Student: The binder covers a patch of strands and neighboring loops on 5-hydroxyisourate hydrolase.

The target sequence is: MDGLPDEGGGRPQVANSSEGHHTSLSVHALNVLTGLPATGLGVHLSQLRDSNQAWMELMTSATSTDGRMDRSPLASLQLESGTYKLRFATGEYWQQQGLSSFYPYVEVVFTITKAERKVHVPLLLSPYSYATYRGS

The starting design, an 87-residue minibinder, is: QSPRERRMRELMRELEATAGQIDKVAAETGDLKEMNRLLMQMAIILVEMVNLAGSERELKAVERLIERYLREKGKLMREAKARQAAQ

In silico complex, binder last:
């Protein structure tokens, strides 16, 4: 009876790529003035291209009614290690609510490393201030 | 207690005091500008608590506080705005 055959396998040759590493990215936007999720907030995701230091846009979407991206193409992305940028269209968001914002948009630049399976980026926003942090 | 732990307790007291000020303004005047200022002050305190969290467990606890306090006090702001719009 062959038992479990796992002990006999040599390791496959490691490809010179990031094939074995993928990280999911999530966002949660909260409107500080209302205490409710920030719905319909435009979100752009870009990756820094090492070869020329230019930003390559990967995705454009918007937050759902819960202030998240769970039902968007962003939720299905599997990201490699690297440097990324989230751009939030906060000026348009406030303008649609009849308010002016000091910030025409907000950008958050961060790294994803091979040690990370998930990266969560909460955004607390108001017309005059914003805060973000690495969430859990 | 460590300096980090003392600062965390101080921030918690400041959070509770600011939340109480929001309650008072909502009940007594409904002054939207003052409530907005206090809501922003509360959010700043909560972010300082995030910065001070020393573990994933503490970070998750602070994240729950953020959602709870912003929801509860934001509701008072929404109610005050609704009363003003109905006049």
């Amino acid at each position: 009876m062959d038992g479990l055959p796992d002990e006999g396998g040599g390791r496959p040759q490691v490809a010179n790529s990031s094939e074995g590493h993928h990280t999911s990215l999530s966002v949660h936007a909260l409107n500080v003035l209302t205490g409710l999720p920030a719905t319909g907030l435009g979100v752009h995701l870009s990756q820094l291209r090492d070869s020329n230091q230019a930003w390559m846009e990967l995705m454009t979407s918007a937050t759902s009614t819960d202030g998240r991206m769970d039902r968007s193409p962003l939720a299905s992305l599997q990201l490699e290690s690297g440097t990324y940028k989230l751009r939030f269209a906060t000026g348009e968001y406030w303008q649609q609510q009849g308010l002016s914002s000091f910030y025409p948009y907000v950008e958050v630049v961060f790294t994803i490393t091979k040690a990370e399976r998930k990266v969560h980026v909460p955004l607390l926003l108001s017309p005059y201030s914003y805060a973000t942090y690495r969430g859990s | 207690q460590s300096p980090r732990e003392r600062r965390m307790r101080e921030l918690m007291r400041e959070l509770e005091a600011t939340a109480g000020q929001i309650d008072k303004v909502a009940a007594e005047t409904g002054d939207l500008k003052e409530m907005n200022r206090l809501l922003m002050q509360m959010a700043i305190i909560l972010v300082e608590m995030v910065n001070l969290a020393g573990s994933e467990r503490e970070l998750k606890a602070v994240e729950r506080l953020i959602e709870r306090y912003l929801r509860e006090k934001g509701k008072l702001m929404r109610e005050a705005k609704a009363r003003q719009a109905a006049q």

How do they meet?

Tutor: The binder's second and third helices lie across the target's V32 to L36 loop, its strand residue L124, and its tail from Y133 to S136. Every structure and outcome here is predicted, and none is measured.

Student: Mutations are made in the reference, meaning the best binder so far. The first round is A43V, where the helix 2 alanine rests against target V32.

Tutor: It ranks higher and becomes the reference. Valine touches the same residue, probably filling the nonpolar space beside it more fully.

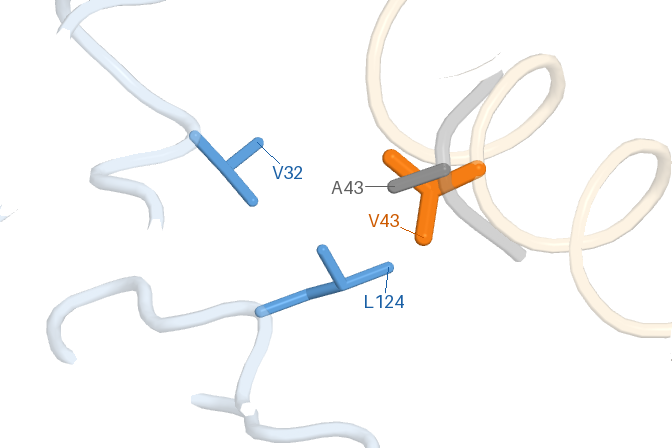
A43V beside target V32 and L124, with the old side chain gray, the new one orange and target residues blue. In every panel, a dashed line is a polar contact in that particular model; the discussion ignores those that don't recur across predictions.

Student: What about L39N/M77Y? L39 in helix 2 contacts target V32, while M77 in helix 3 grazes target L33.

Tutor: The pair is predicted to boost binding greatly, and both are carried forward. N39 hydrogen bonds to the backbone of target V32, and Y77 settles against target L33. Both plausibly secure that loop, but their contributions can't be separated here.

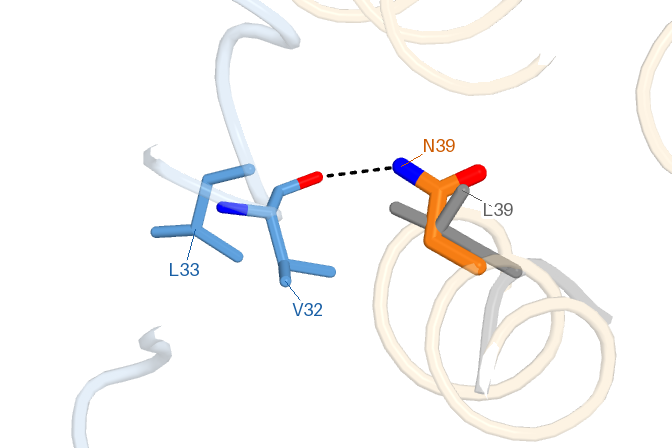
L39N with target V32 and L33.

Student: In this reference, V43 touches target V32 and L124. What does V43A do?

Tutor: It ranks far lower, so valine stays. Alanine reaches only V32, and the salt bridge from binder E67 to target R68 disappears. In this design, the smaller side chain may change how the helices sit.

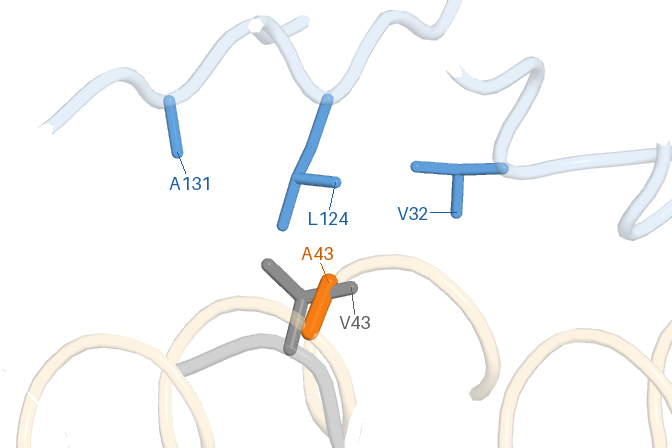
V43A with target V32, L124 and A131.

Student: Next is R71N, in helix 3, where arginine just brushes target G35.

Tutor: The calculation disfavors it. Asparagine makes only glancing contact with target G35 and L36, so the contacts don't explain the drop.

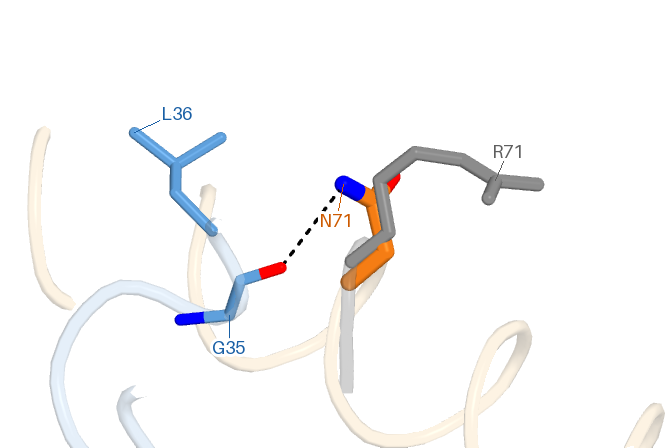
R71N with target G35 and L36.

Student: And L70S? This helix 3 leucine lightly touches target L30, V32, T34, G35 and L124.

Tutor: That variant is expected to be a much weaker binder. Serine skims only L30 and G35, and binder E67 loses its salt bridge. Leucine's light contacts probably add up to fill a largely nonpolar hollow.

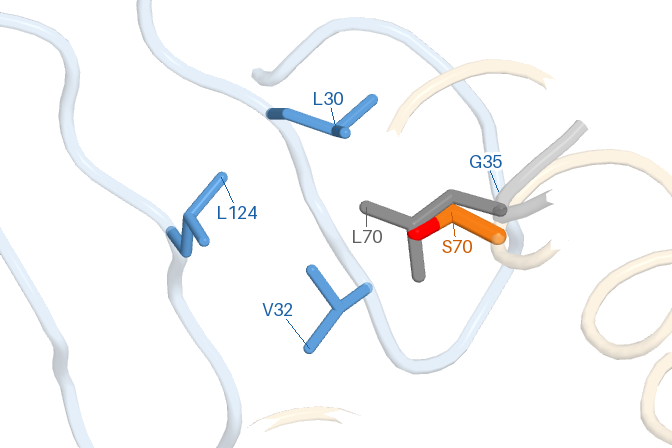
L70S with target L30, V32, G35 and L124.

Student: How does L70A fare, replacing that same leucine?

Tutor: It ranks lower than the reference, so L70 remains. Alanine also skims only target L30 and G35, and binder M40 loses contact with target V32. Being nonpolar seems insufficient without leucine's bulk.

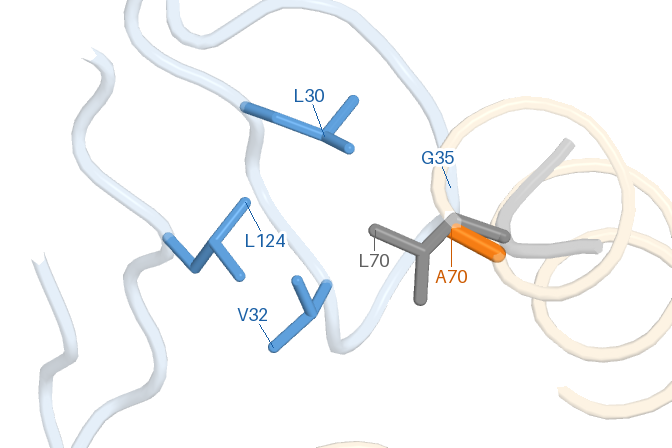
L70A with target L30, V32, G35 and L124.

Student: Then comes L59Y/E63R, in helix 3. L59 lies against target G135 and S136. E63 contacts target Y133 and hydrogen bonds to both the backbone and side chain of target S136.

Tutor: Together they are strongly disfavored by the calculation. Y59 keeps leucine's contacts and adds a hydrogen bond to the S136 backbone, but R63 loses glutamate's bonds and merely grazes target H120, Y133 and S136. Binder E67's salt bridge goes too. Replacing an acceptor with a long, positive side chain is the likelier cause, though neither mutation is tested alone.

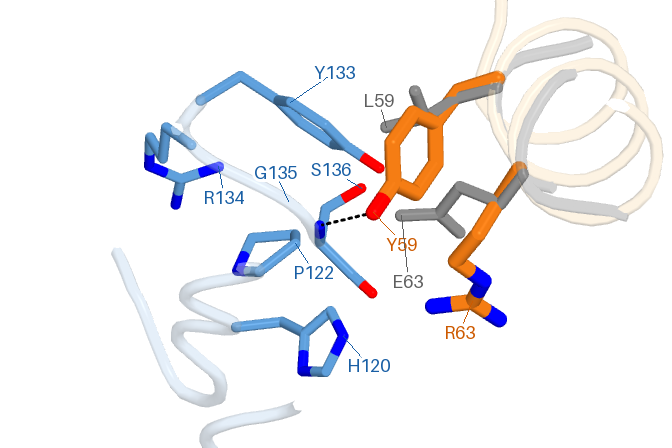
L59Y/E63R with target H120, P122, Y133, R134, G135 and S136.

Student: What happens with V50A? The helix 2 valine leans on target Y133.

Tutor: This one is favored by the calculation and becomes the reference. Alanine still contacts Y133, binder V47 joins it there, and binder M40 gains target S129 and Y130. Less bulk may let the helix settle closer.

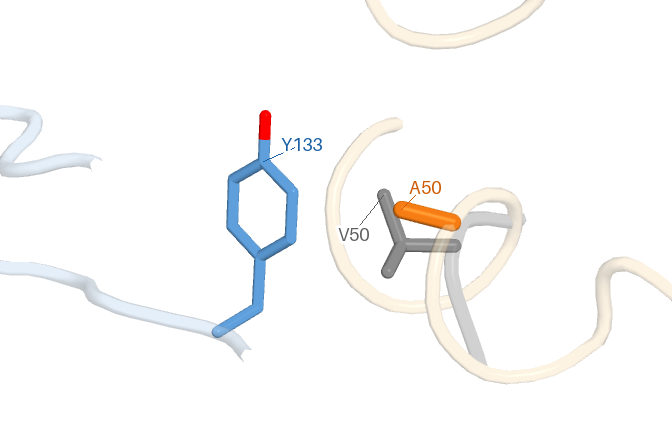
V50A with target Y133.

Student: N39Y changes the asparagine that hydrogen bonds to the backbone of target V32. What follows?

Tutor: It is predicted to diminish binding sharply. Tyrosine loses that bond and hardly touches target V32 and L33, while binder N36 and M40 also lose contacts. A compact polar group apparently suits this backbone better than a large ring.

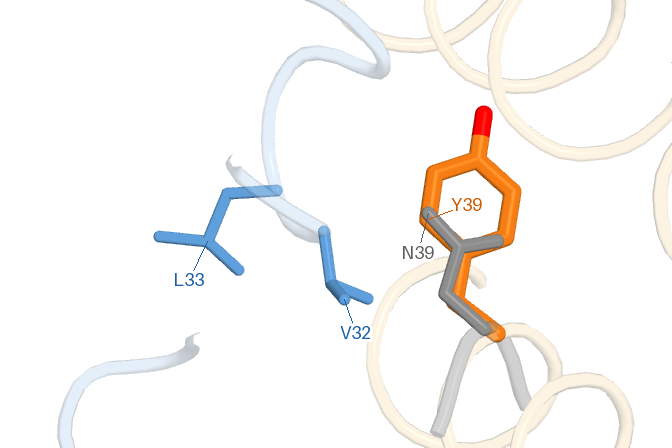
N39Y with target V32 and L33.

Student: And N36M, where the helix 2 asparagine sits against target L33?

Tutor: It ranks about the same, so the reference keeps N36. Methionine holds L33 and reaches target P127, with no evident benefit. The position seems to have some tolerance.

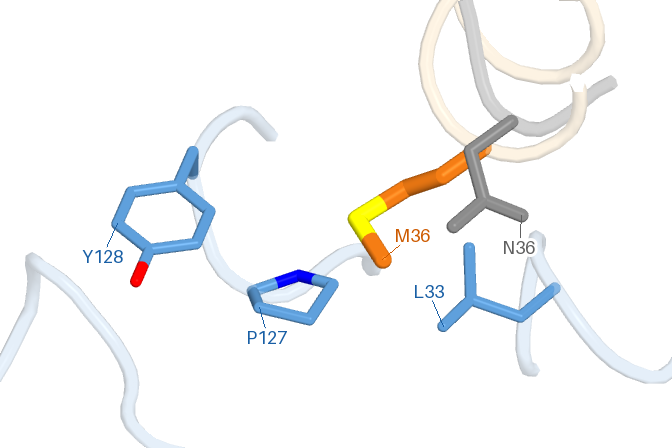
N36M with target L33, P127 and Y128.

Student: How about N51I? This helix 2 asparagine has only a faint contact with target Y133.

Tutor: A far weaker binder is expected. Isoleucine finds no stable target contact, binder M40 loses target Y130, and binder K60 loses its hydrogen bond to the backbone of target S136. The effect may be indirect, since the local contacts explain little.

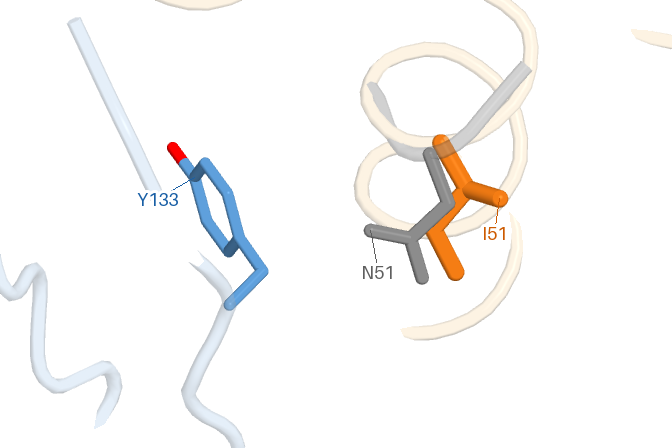
N51I with target Y133.

Student: The next round is G74S. The helix 3 glycine barely meets target L33, T34 and G35.

Tutor: The calculation disfavors it heavily. Serine contacts T34 and hydrogen bonds to the target backbone at V32 and G35. However, the binder loses K60's hydrogen bond, E67's salt bridge and R78's contact with target L36. A side chain here may wedge the helix away from its other partners.

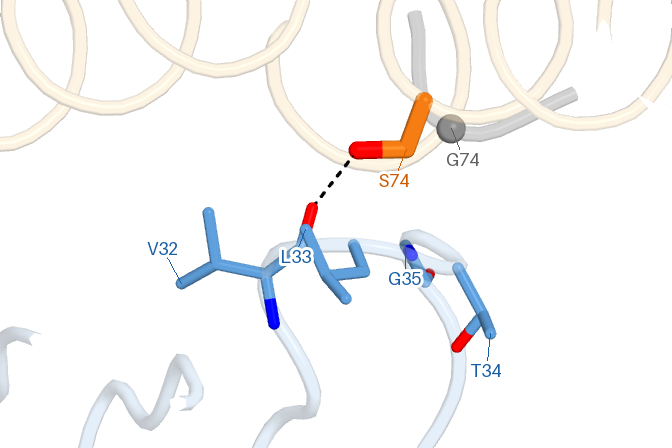
G74S with target V32, L33, T34 and G35.

Student: What of L59F/E67I? L59 touches target G135 and S136, and E67, also in helix 3, contacts target H28 besides pairing with target R68.

Tutor: The pair ranks lower. F59 adds contact with target Y133, but I67 gives up both partners and only brushes target L30. Losing the charge pair may outweigh the added ring contact, though the two mutations aren't separated.

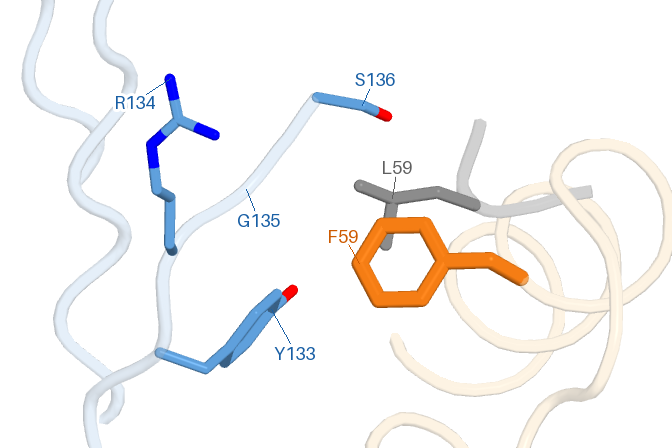
L59F with target Y133, R134, G135 and S136.

Student: Y77D replaces the tyrosine lying against target L33. How does it compare?

Tutor: It is predicted to diminish binding substantially. Aspartate scarcely reaches L33, binder N36 loses that residue too, and binder M40 loses target S129 and Y130. A short, charged group is probably poor cover for a leucine.

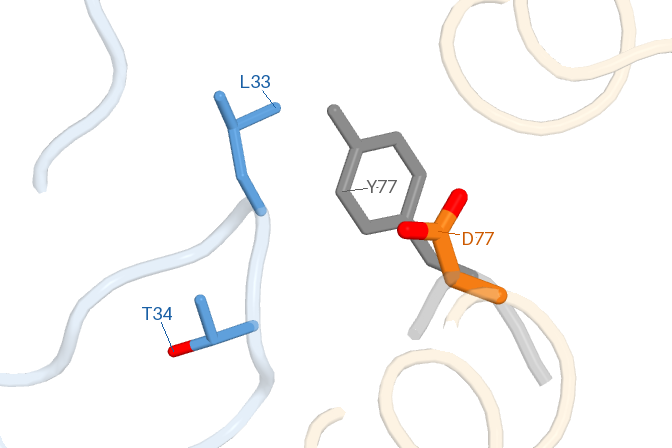
Y77D with target L33 and T34.

Student: Now V43A is made in the reference carrying A50. Valine again touches target V32 and L124.

Tutor: The ranking is essentially unchanged, and V43 is retained. Alanine again contacts only V32, but this time binder E67 keeps its salt bridge. The backgrounds of the two V43A rounds differ only at position 50, so valine's value appears to depend on that residue.

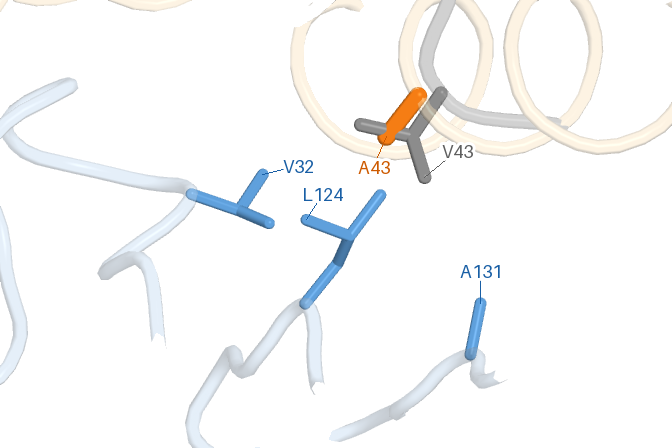
V43A with target V32, L124 and A131.

Student: And G74Q, at the glycine that grazes target L33, T34 and G35?

Tutor: It ranks much lower. Glutamine presses on target T34, G35 and L36, while binder K60 and R78 lose their hydrogen bonds to the target backbone. As with serine, crowding is a plausible reason.

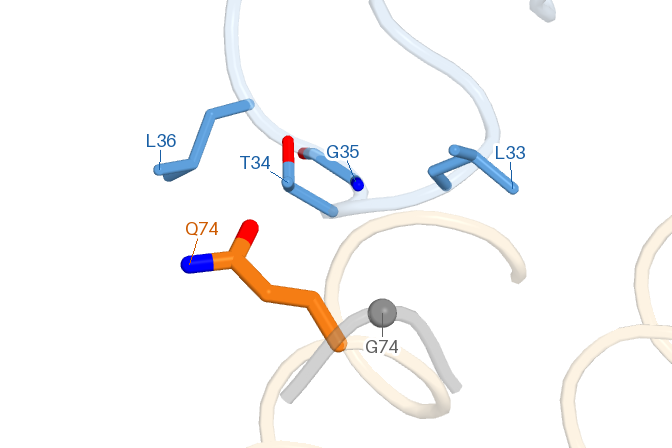
G74Q with target L33, T34, G35 and L36.

Student: Which design ranks highest overall?

Tutor: The one carrying L39N/A43V/V50A/M77Y. Its interface is predicted with confidence, and it is expected to be a much stronger binder than the start.

Its sequence is: QSPRERRMRELMRELEATAGQIDKVAAETGDLKEMNRLNMQMVIILVEMANLAGSERELKAVERLIERYLREKGKLYREAKARQAAQ

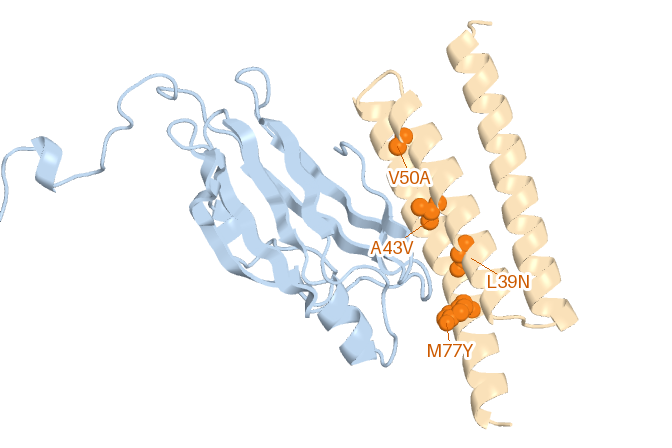
The final complex, with the target pale blue, the binder pale orange and side chains that differ from the start as orange spheres.

Student: So what does this target want from a binder?

Tutor: At the target's V32 to L36 loop, the predictions favor a compact hydrogen-bonding asparagine at binder position 39, a broad tyrosine at 77 and glycine at 74, with binder R78 bonding to the backbone. Over the strands and target V32, they favor nonpolar cover from binder M40, V43 and L70. Beside target Y133 they prefer a small alanine at 50, and with it in place, alanine also serves at 43.

The favored design also keeps two glutamates, E63 for target S136 and E67 for target R68, although each is changed only as part of a pair. Binder N51 and R71 outrank their replacements for unclear reasons. The predictions argue against shrinking L70, putting a large ring at 39 or a short acid at 77, and adding a side chain at 74, where new local contacts come with losses elsewhere.